Substitutions in a minibinder against a Brasilonema effector-associated domain-containing protein

A tryptophan flanked by acidic residues marked the helical site studied on the effector-associated domain-containing protein of Brasilonema. The binder was a 75-residue miniprotein. All structures were modelled, and every statement about binding is a prediction from those models rather than a measurement.

Target sequence: MWGITGSQSSAQQKPTELWFNGDRLQQFHKALLSAFPTTAKLKQMVRFKLDENLEAIAGGANHSEVVSNLIEWADAEGRLEELLTAARKDNPGNPALKRFDEQMRGG

Starting binder: MSLEELRAIIEILKRKPLSAEEIRARAKLLRQFYRENRGSPEGEEVRRLVREAYRLLRERFREEEARRAAAAAAQ

Predicted starting complex, target first:
């Protein structure tokens, strides 16, 4: 479900700058940090839900940087909606991630 | 880095198996390249090429994982 956002953004599969303005970038980063406070938890979600290796696609010097790099990777791949959906499935109770998802779906 | 250099990276990715270190190095270059170029007038081509490069990296990484697992299991 979370991967279908056509009504809120008809160009969802297009350049990510339309999807990610300054506020949304900051909020997604904060939400992912909240939902996955360690690189180990993030790595498990990425492996299990996206079938990717976090270290290969988004390695960084610290956890905050890794989350930033993961978002940029997903942006480049056109998989930002998939990343959000995967994160929500893995941690459905996280309030920051839930709020972010609701903003993206409803505006 | 330029679109020409990105195309050269894509050709390297097509031809040879890569170590985990080489894969991580290429992914870092791709992230930096995309960050620097996603808002440029060439942004559509940049995105297309970067997506192709990541697709190839994913394939090379899965092959490297399989080789590593096979080597460990052969003991």

The tryptophan, target W73, shared a helix with E72, D75, A76 and E77, and a neighbouring target stretch carried E52, E55 and A56. The binder faced them with its second and third helices. Each mutant was made from, and compared with, the best design so far, called the working design.

(1) Y34→K replaced a tyrosine in binder helix 2 that hydrogen-bonded to target D75 and packed against D75 and A76. Predicted binding was reduced. The mutant could not be placed reliably, so its contacts were uncertain, but a positive charge near the aspartate apparently did not compensate for the ring.

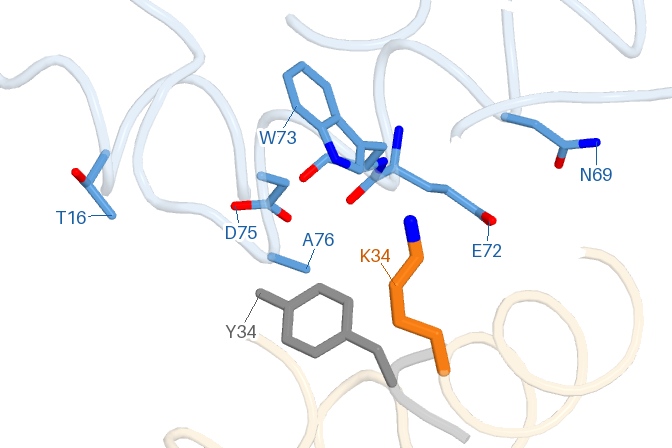
Y34→K near target D75 and A76, with the old side chain gray, the new one orange and target residues blue. In every panel, a dashed line is a polar contact in that particular model; a bond that most other predictions lack is treated as absent in the text.

(2) R58→L, in helix 3, removed an arginine that formed salt bridges with target E52 and E77 while lying near the like-charged target R79. The calculation disfavored it. No dependable pose emerged; the salt bridges, which leucine cannot make, probably outweighed any repulsion from R79.

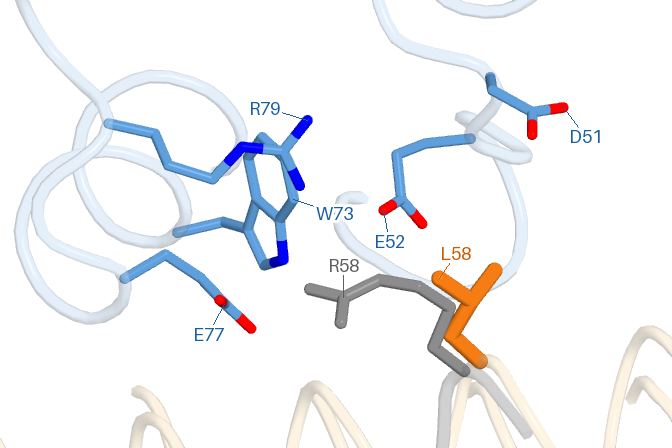
R58→L laid onto the earlier design's pose, with target E52, E77 and R79.

(3) E65→R reversed the charge of a binder helix 3 residue paired with target R47. Predicted affinity was lower. The binding mode was unresolved, although exchanging an ion pair for two neighbouring arginines would plausibly be costly.

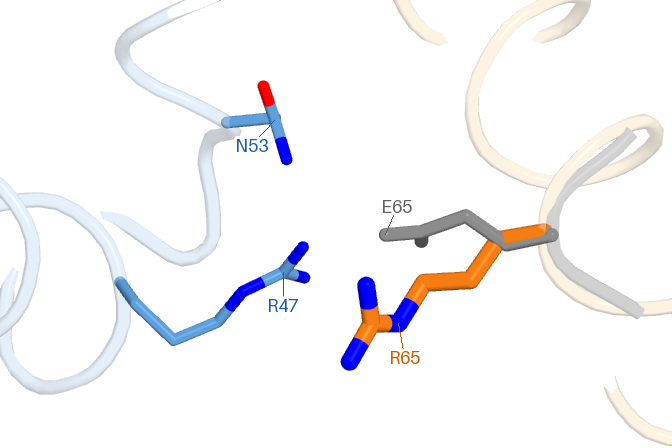
E65→R laid onto the earlier design's pose, with target R47 and N53.

(4) R31→Y altered a helix 2 arginine that hydrogen-bonded to the backbone of target I57 and G59 and packed against A58 and N69. The result was a large predicted gain, and this mutant became the working design. The binder shifted, with Y31 lying against target E72 and D75 and hydrogen-bonding to D75. Binder R24 and K28 gained hydrogen bonds to the target's E55 backbone and N69, respectively, while binder Y34 lost its packing and R35 its salt bridge. The benefit probably arose from both the tyrosine and the repositioning.

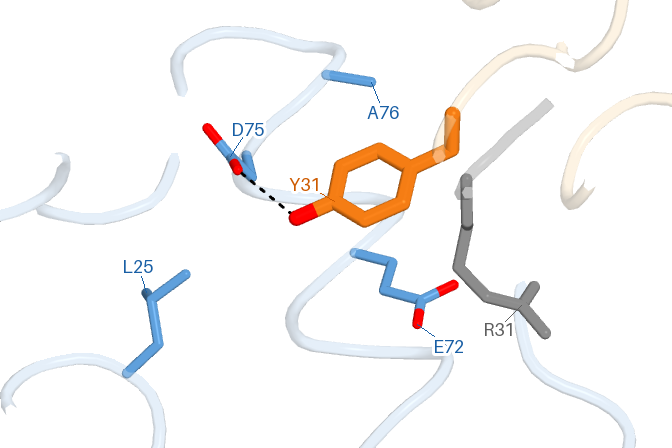
R31→Y with target E72 and D75, the old binder laid onto the new pose.

(5) F61→Y added a hydroxyl to a helix 3 ring resting on target E55 and A56. Predicted binding was essentially unchanged, and F61 was retained. Tyrosine preserved the packing and hydrogen-bonded to E55, a bond that may only have repaid the cost of displacing water.

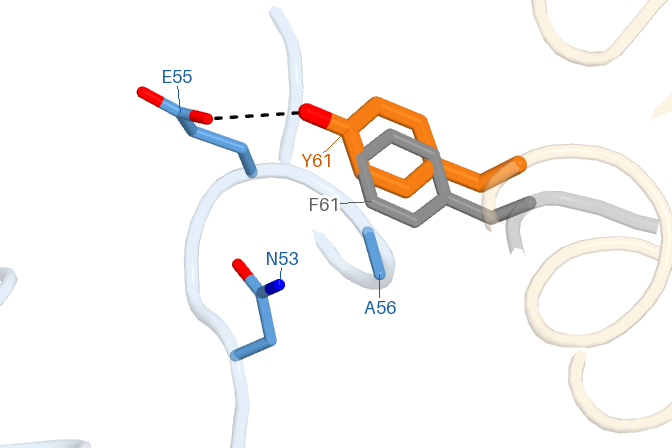
F61→Y beside target E55 and A56.

(6) Y54→L exchanged the helix 3 tyrosine that packed against target W73. The mutant was a poorer predicted binder. Leucine still touched W73, so the contacts alone did not explain the difference; a broad aromatic face may suit the tryptophan better.

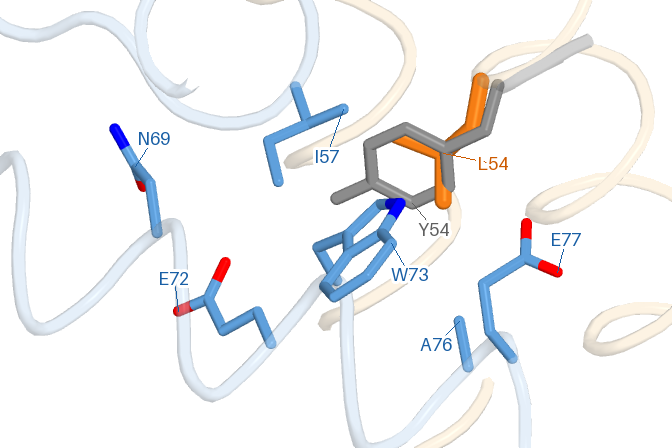
Y54→L with target E72, W73 and A76.

(7) F61→M put a flexible side chain in place of the ring on target E55 and A56. Predicted affinity was much lower. Methionine reached the same residues, while binder R51 traded its hydrogen bond to the target A76 backbone for packing there and a salt bridge with E77. A flat, rigid ring presumably covered this patch more effectively.

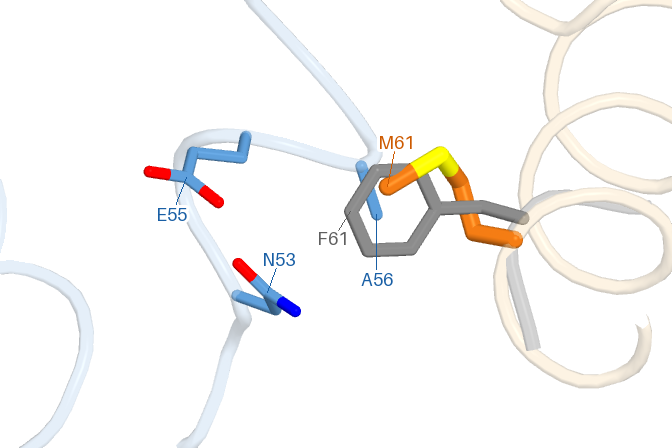
F61→M next to target E55 and A56.

(8) F61→T introduced a small, polar, branched residue at the same contact with target E55 and A56. It was strongly disfavored by the calculation. The model gave no trustworthy arrangement, and threonine was probably too short to replace the ring's packing.

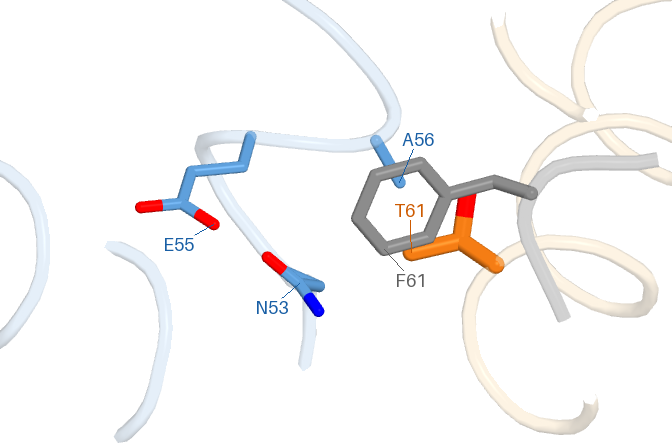
F61→T with target N53, E55 and A56.

(9) Y54→E replaced the ring against target W73 with a carboxylate. A large predicted loss followed. The binder adopted a different pose, in which E54 contacted target L18 and W19 and hydrogen-bonded to the W19 backbone. A negative charge was probably ill suited to the acidic surroundings of W73.

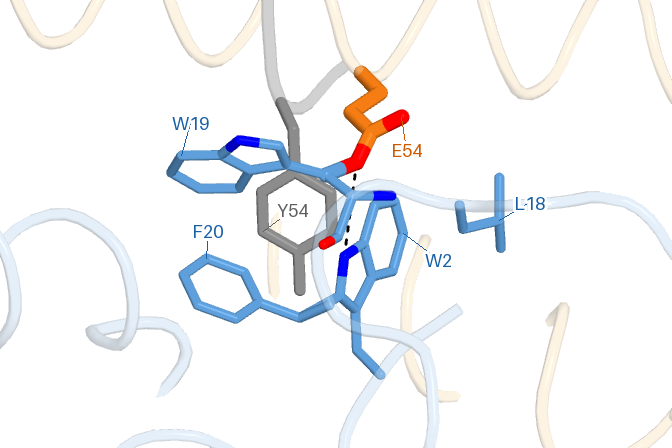
Y54→E with target L18 and W19, the old binder laid onto the new pose.

(10) Y31→L changed the tyrosine that lay against target E72 and D75 and hydrogen-bonded to D75. Predicted binding was sharply reduced. The pose shifted, and leucine packed against target N69 and E72 instead. Binder R35 regained its salt bridge with E72, but binder R24, R38 and V50 lost packing contacts. Hydrophobic bulk alone seemed insufficient, although the ring's role could not be separated from the hydroxyl's.

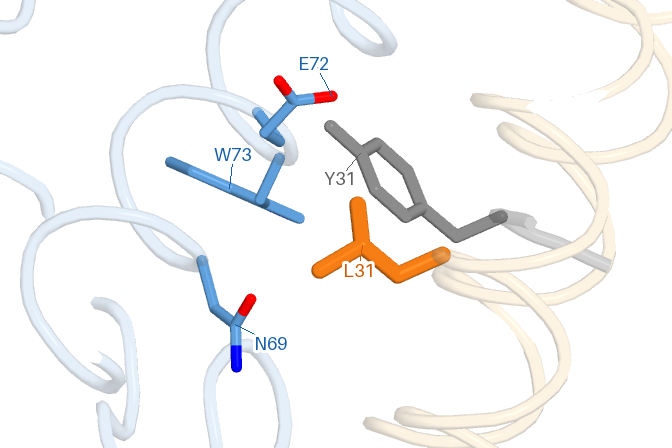
Y31→L with target N69 and E72, the old binder laid onto the new pose.

(11) R47→Y replaced a binder helix 3 arginine that hydrogen-bonded to the backbone of target D75 and A76. This mutant was a much poorer predicted binder. Tyrosine packed on A76 and bonded to the backbone of target G3 and A76, but binder V50 and R51 lost contacts with A76, and R38 with target F20. Arginine probably suited the exposed carbonyls at this helix end, and the ring may have disturbed its neighbours.

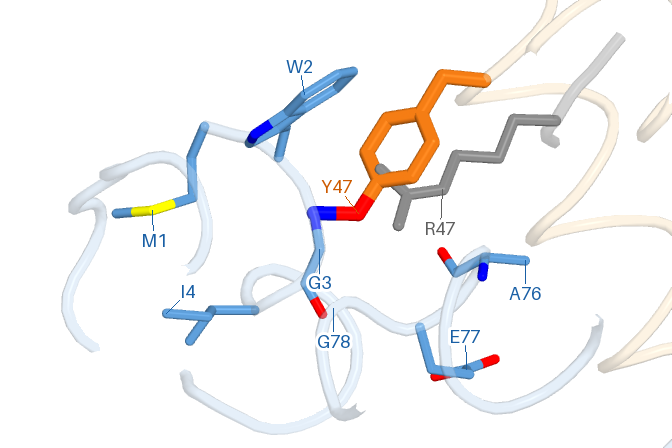
R47→Y with target G3 and A76.

(12) F61→I placed a branched aliphatic residue where the ring met target E55 and A56. Predicted affinity fell substantially. Isoleucine only grazed E55, suggesting that hydrophobicity could not replace the ring's reach and shape.

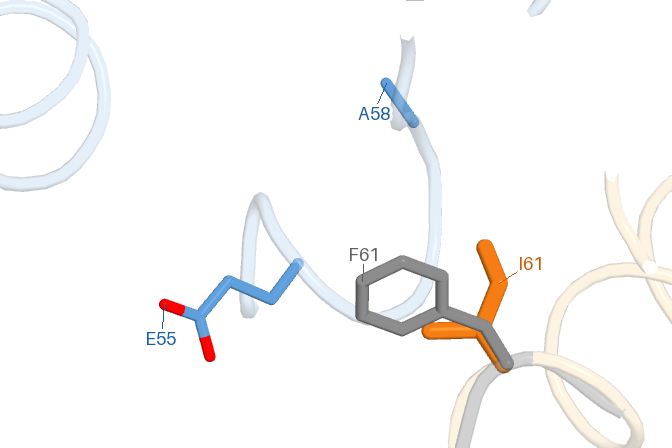
F61→I with target E55 and A58, the old binder laid onto the new pose.

(13) L57→E charged a helix 3 position that packed against target A56. The calculation strongly disfavored the substitution. Glutamate made no persistent contact with the target. Binder Y34 and R35 gained interactions with target D75, but binder R24 lost its hold on E55 and G59. The carboxylate was probably unwelcome near the target's acidic groups and backbone carbonyls.

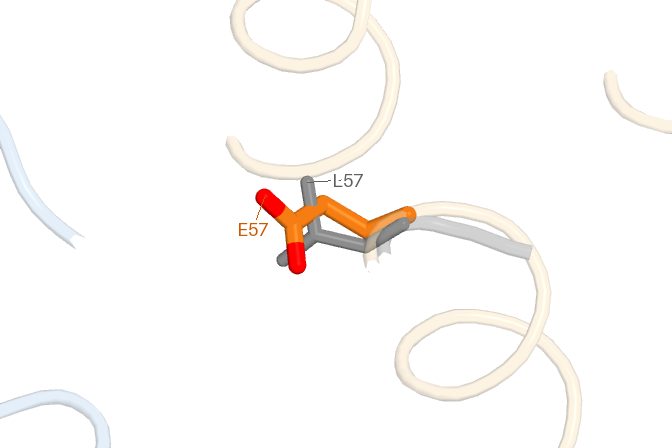
L57→E, with the old binder laid onto the new pose and no target residue close enough to be drawn.

(14) R47→M gave an uncharged side chain to the binder position that bonded to the backbone of target D75 and A76. The outcome was a predicted loss. Methionine merely packed on A76, and binder R38 lost its salt bridge with D75. As with tyrosine, the absence of arginine's charged hydrogen-bond donor was a likely cause.

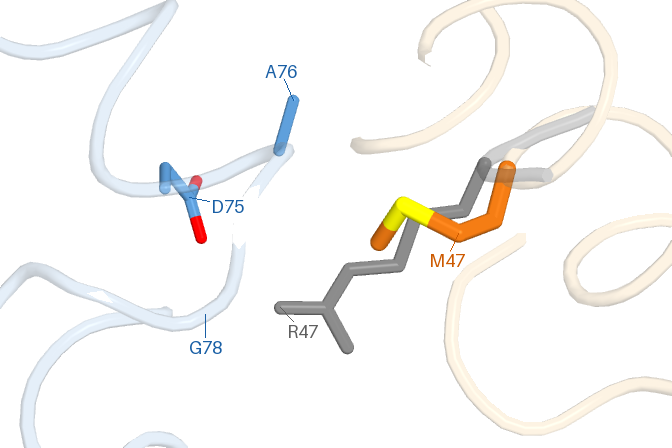
R47→M with target D75 and A76.

(15) F61→K substituted a long cationic chain for the ring on target E55 and A56. Predicted binding was greatly reduced. In a shifted pose, lysine touched E55 without forming a salt bridge and made no contact with A56. Binder R24 lost its bond to the target E55 backbone, and R38 its pairing with D75. Opposite charge apparently could not stand in for aromatic packing.

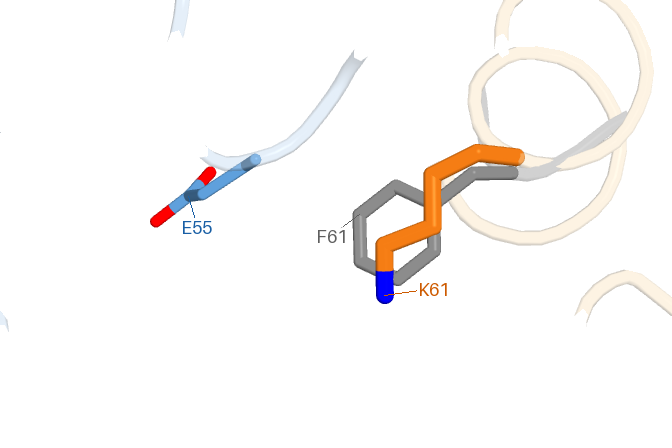
F61→K with target E55, the old binder laid onto the new pose.

(16) L57→R replaced the leucine against target A56 with arginine. Predicted binding was improved, and the substitution was carried forward. R57 hydrogen-bonded to the backbone of target E55 and A56. Binder R24 exchanged its bond to the E55 backbone for a salt bridge with target E65, binder Y34 bonded to D75, and binder R51 lost its bond to A76. Together with the glutamate result, this suggested that the position faced carbonyls best served by a positively charged donor.

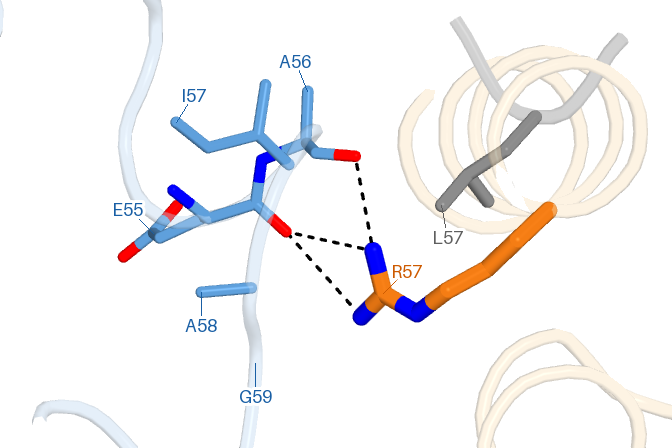
L57→R beside target E55, A56 and I57.

The best design overall combined R31→Y and L57→R. Its predicted affinity was much higher than that of the starting binder, and its interface was modelled with confidence.

Final binder: MSLEELRAIIEILKRKPLSAEEIRARAKLLYQFYRENRGSPEGEEVRRLVREAYRLRRERFREEEARRAAAAAAQ

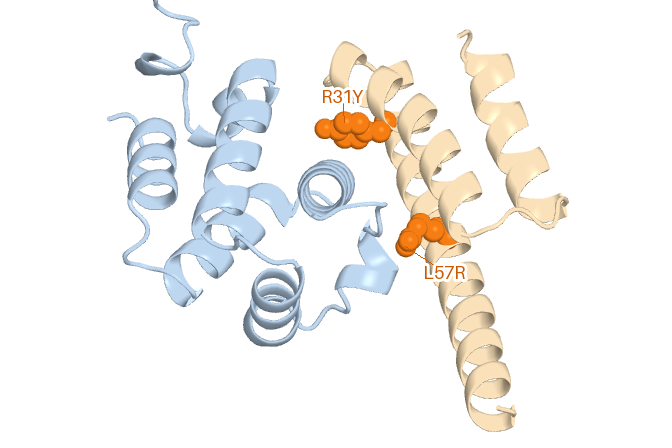
The final complex, with the target pale blue, the binder pale orange and the side chains that differ from the start as orange spheres.

Overall, the predictions favored aromatic packing supported by arginines. They preferred tyrosine at binder position 31, against target E72 and D75; tyrosine at 54, against W73; and phenylalanine or tyrosine at 61, over E55 and A56. Arginine was favored at binder positions 47 and 57, where it bonded to the target backbone. Binder Y34, R58 and E65 each outperformed a single alternative, but only in the starting design, and binder E65 ended near the like-charged target E55. Binder R24, K28, R38 and R51 supplied further modelled salt bridges but were never varied.

The calculations argued against non-aromatic replacements for the rings, uncharged replacements for the binder's arginines at 47 and 58, and glutamate at 54 or 57. Although the site was acidic, lysine was disfavored at binder positions 34 and 61. Positive charge was favored where it reached carbonyls or carboxylates without displacing a ring.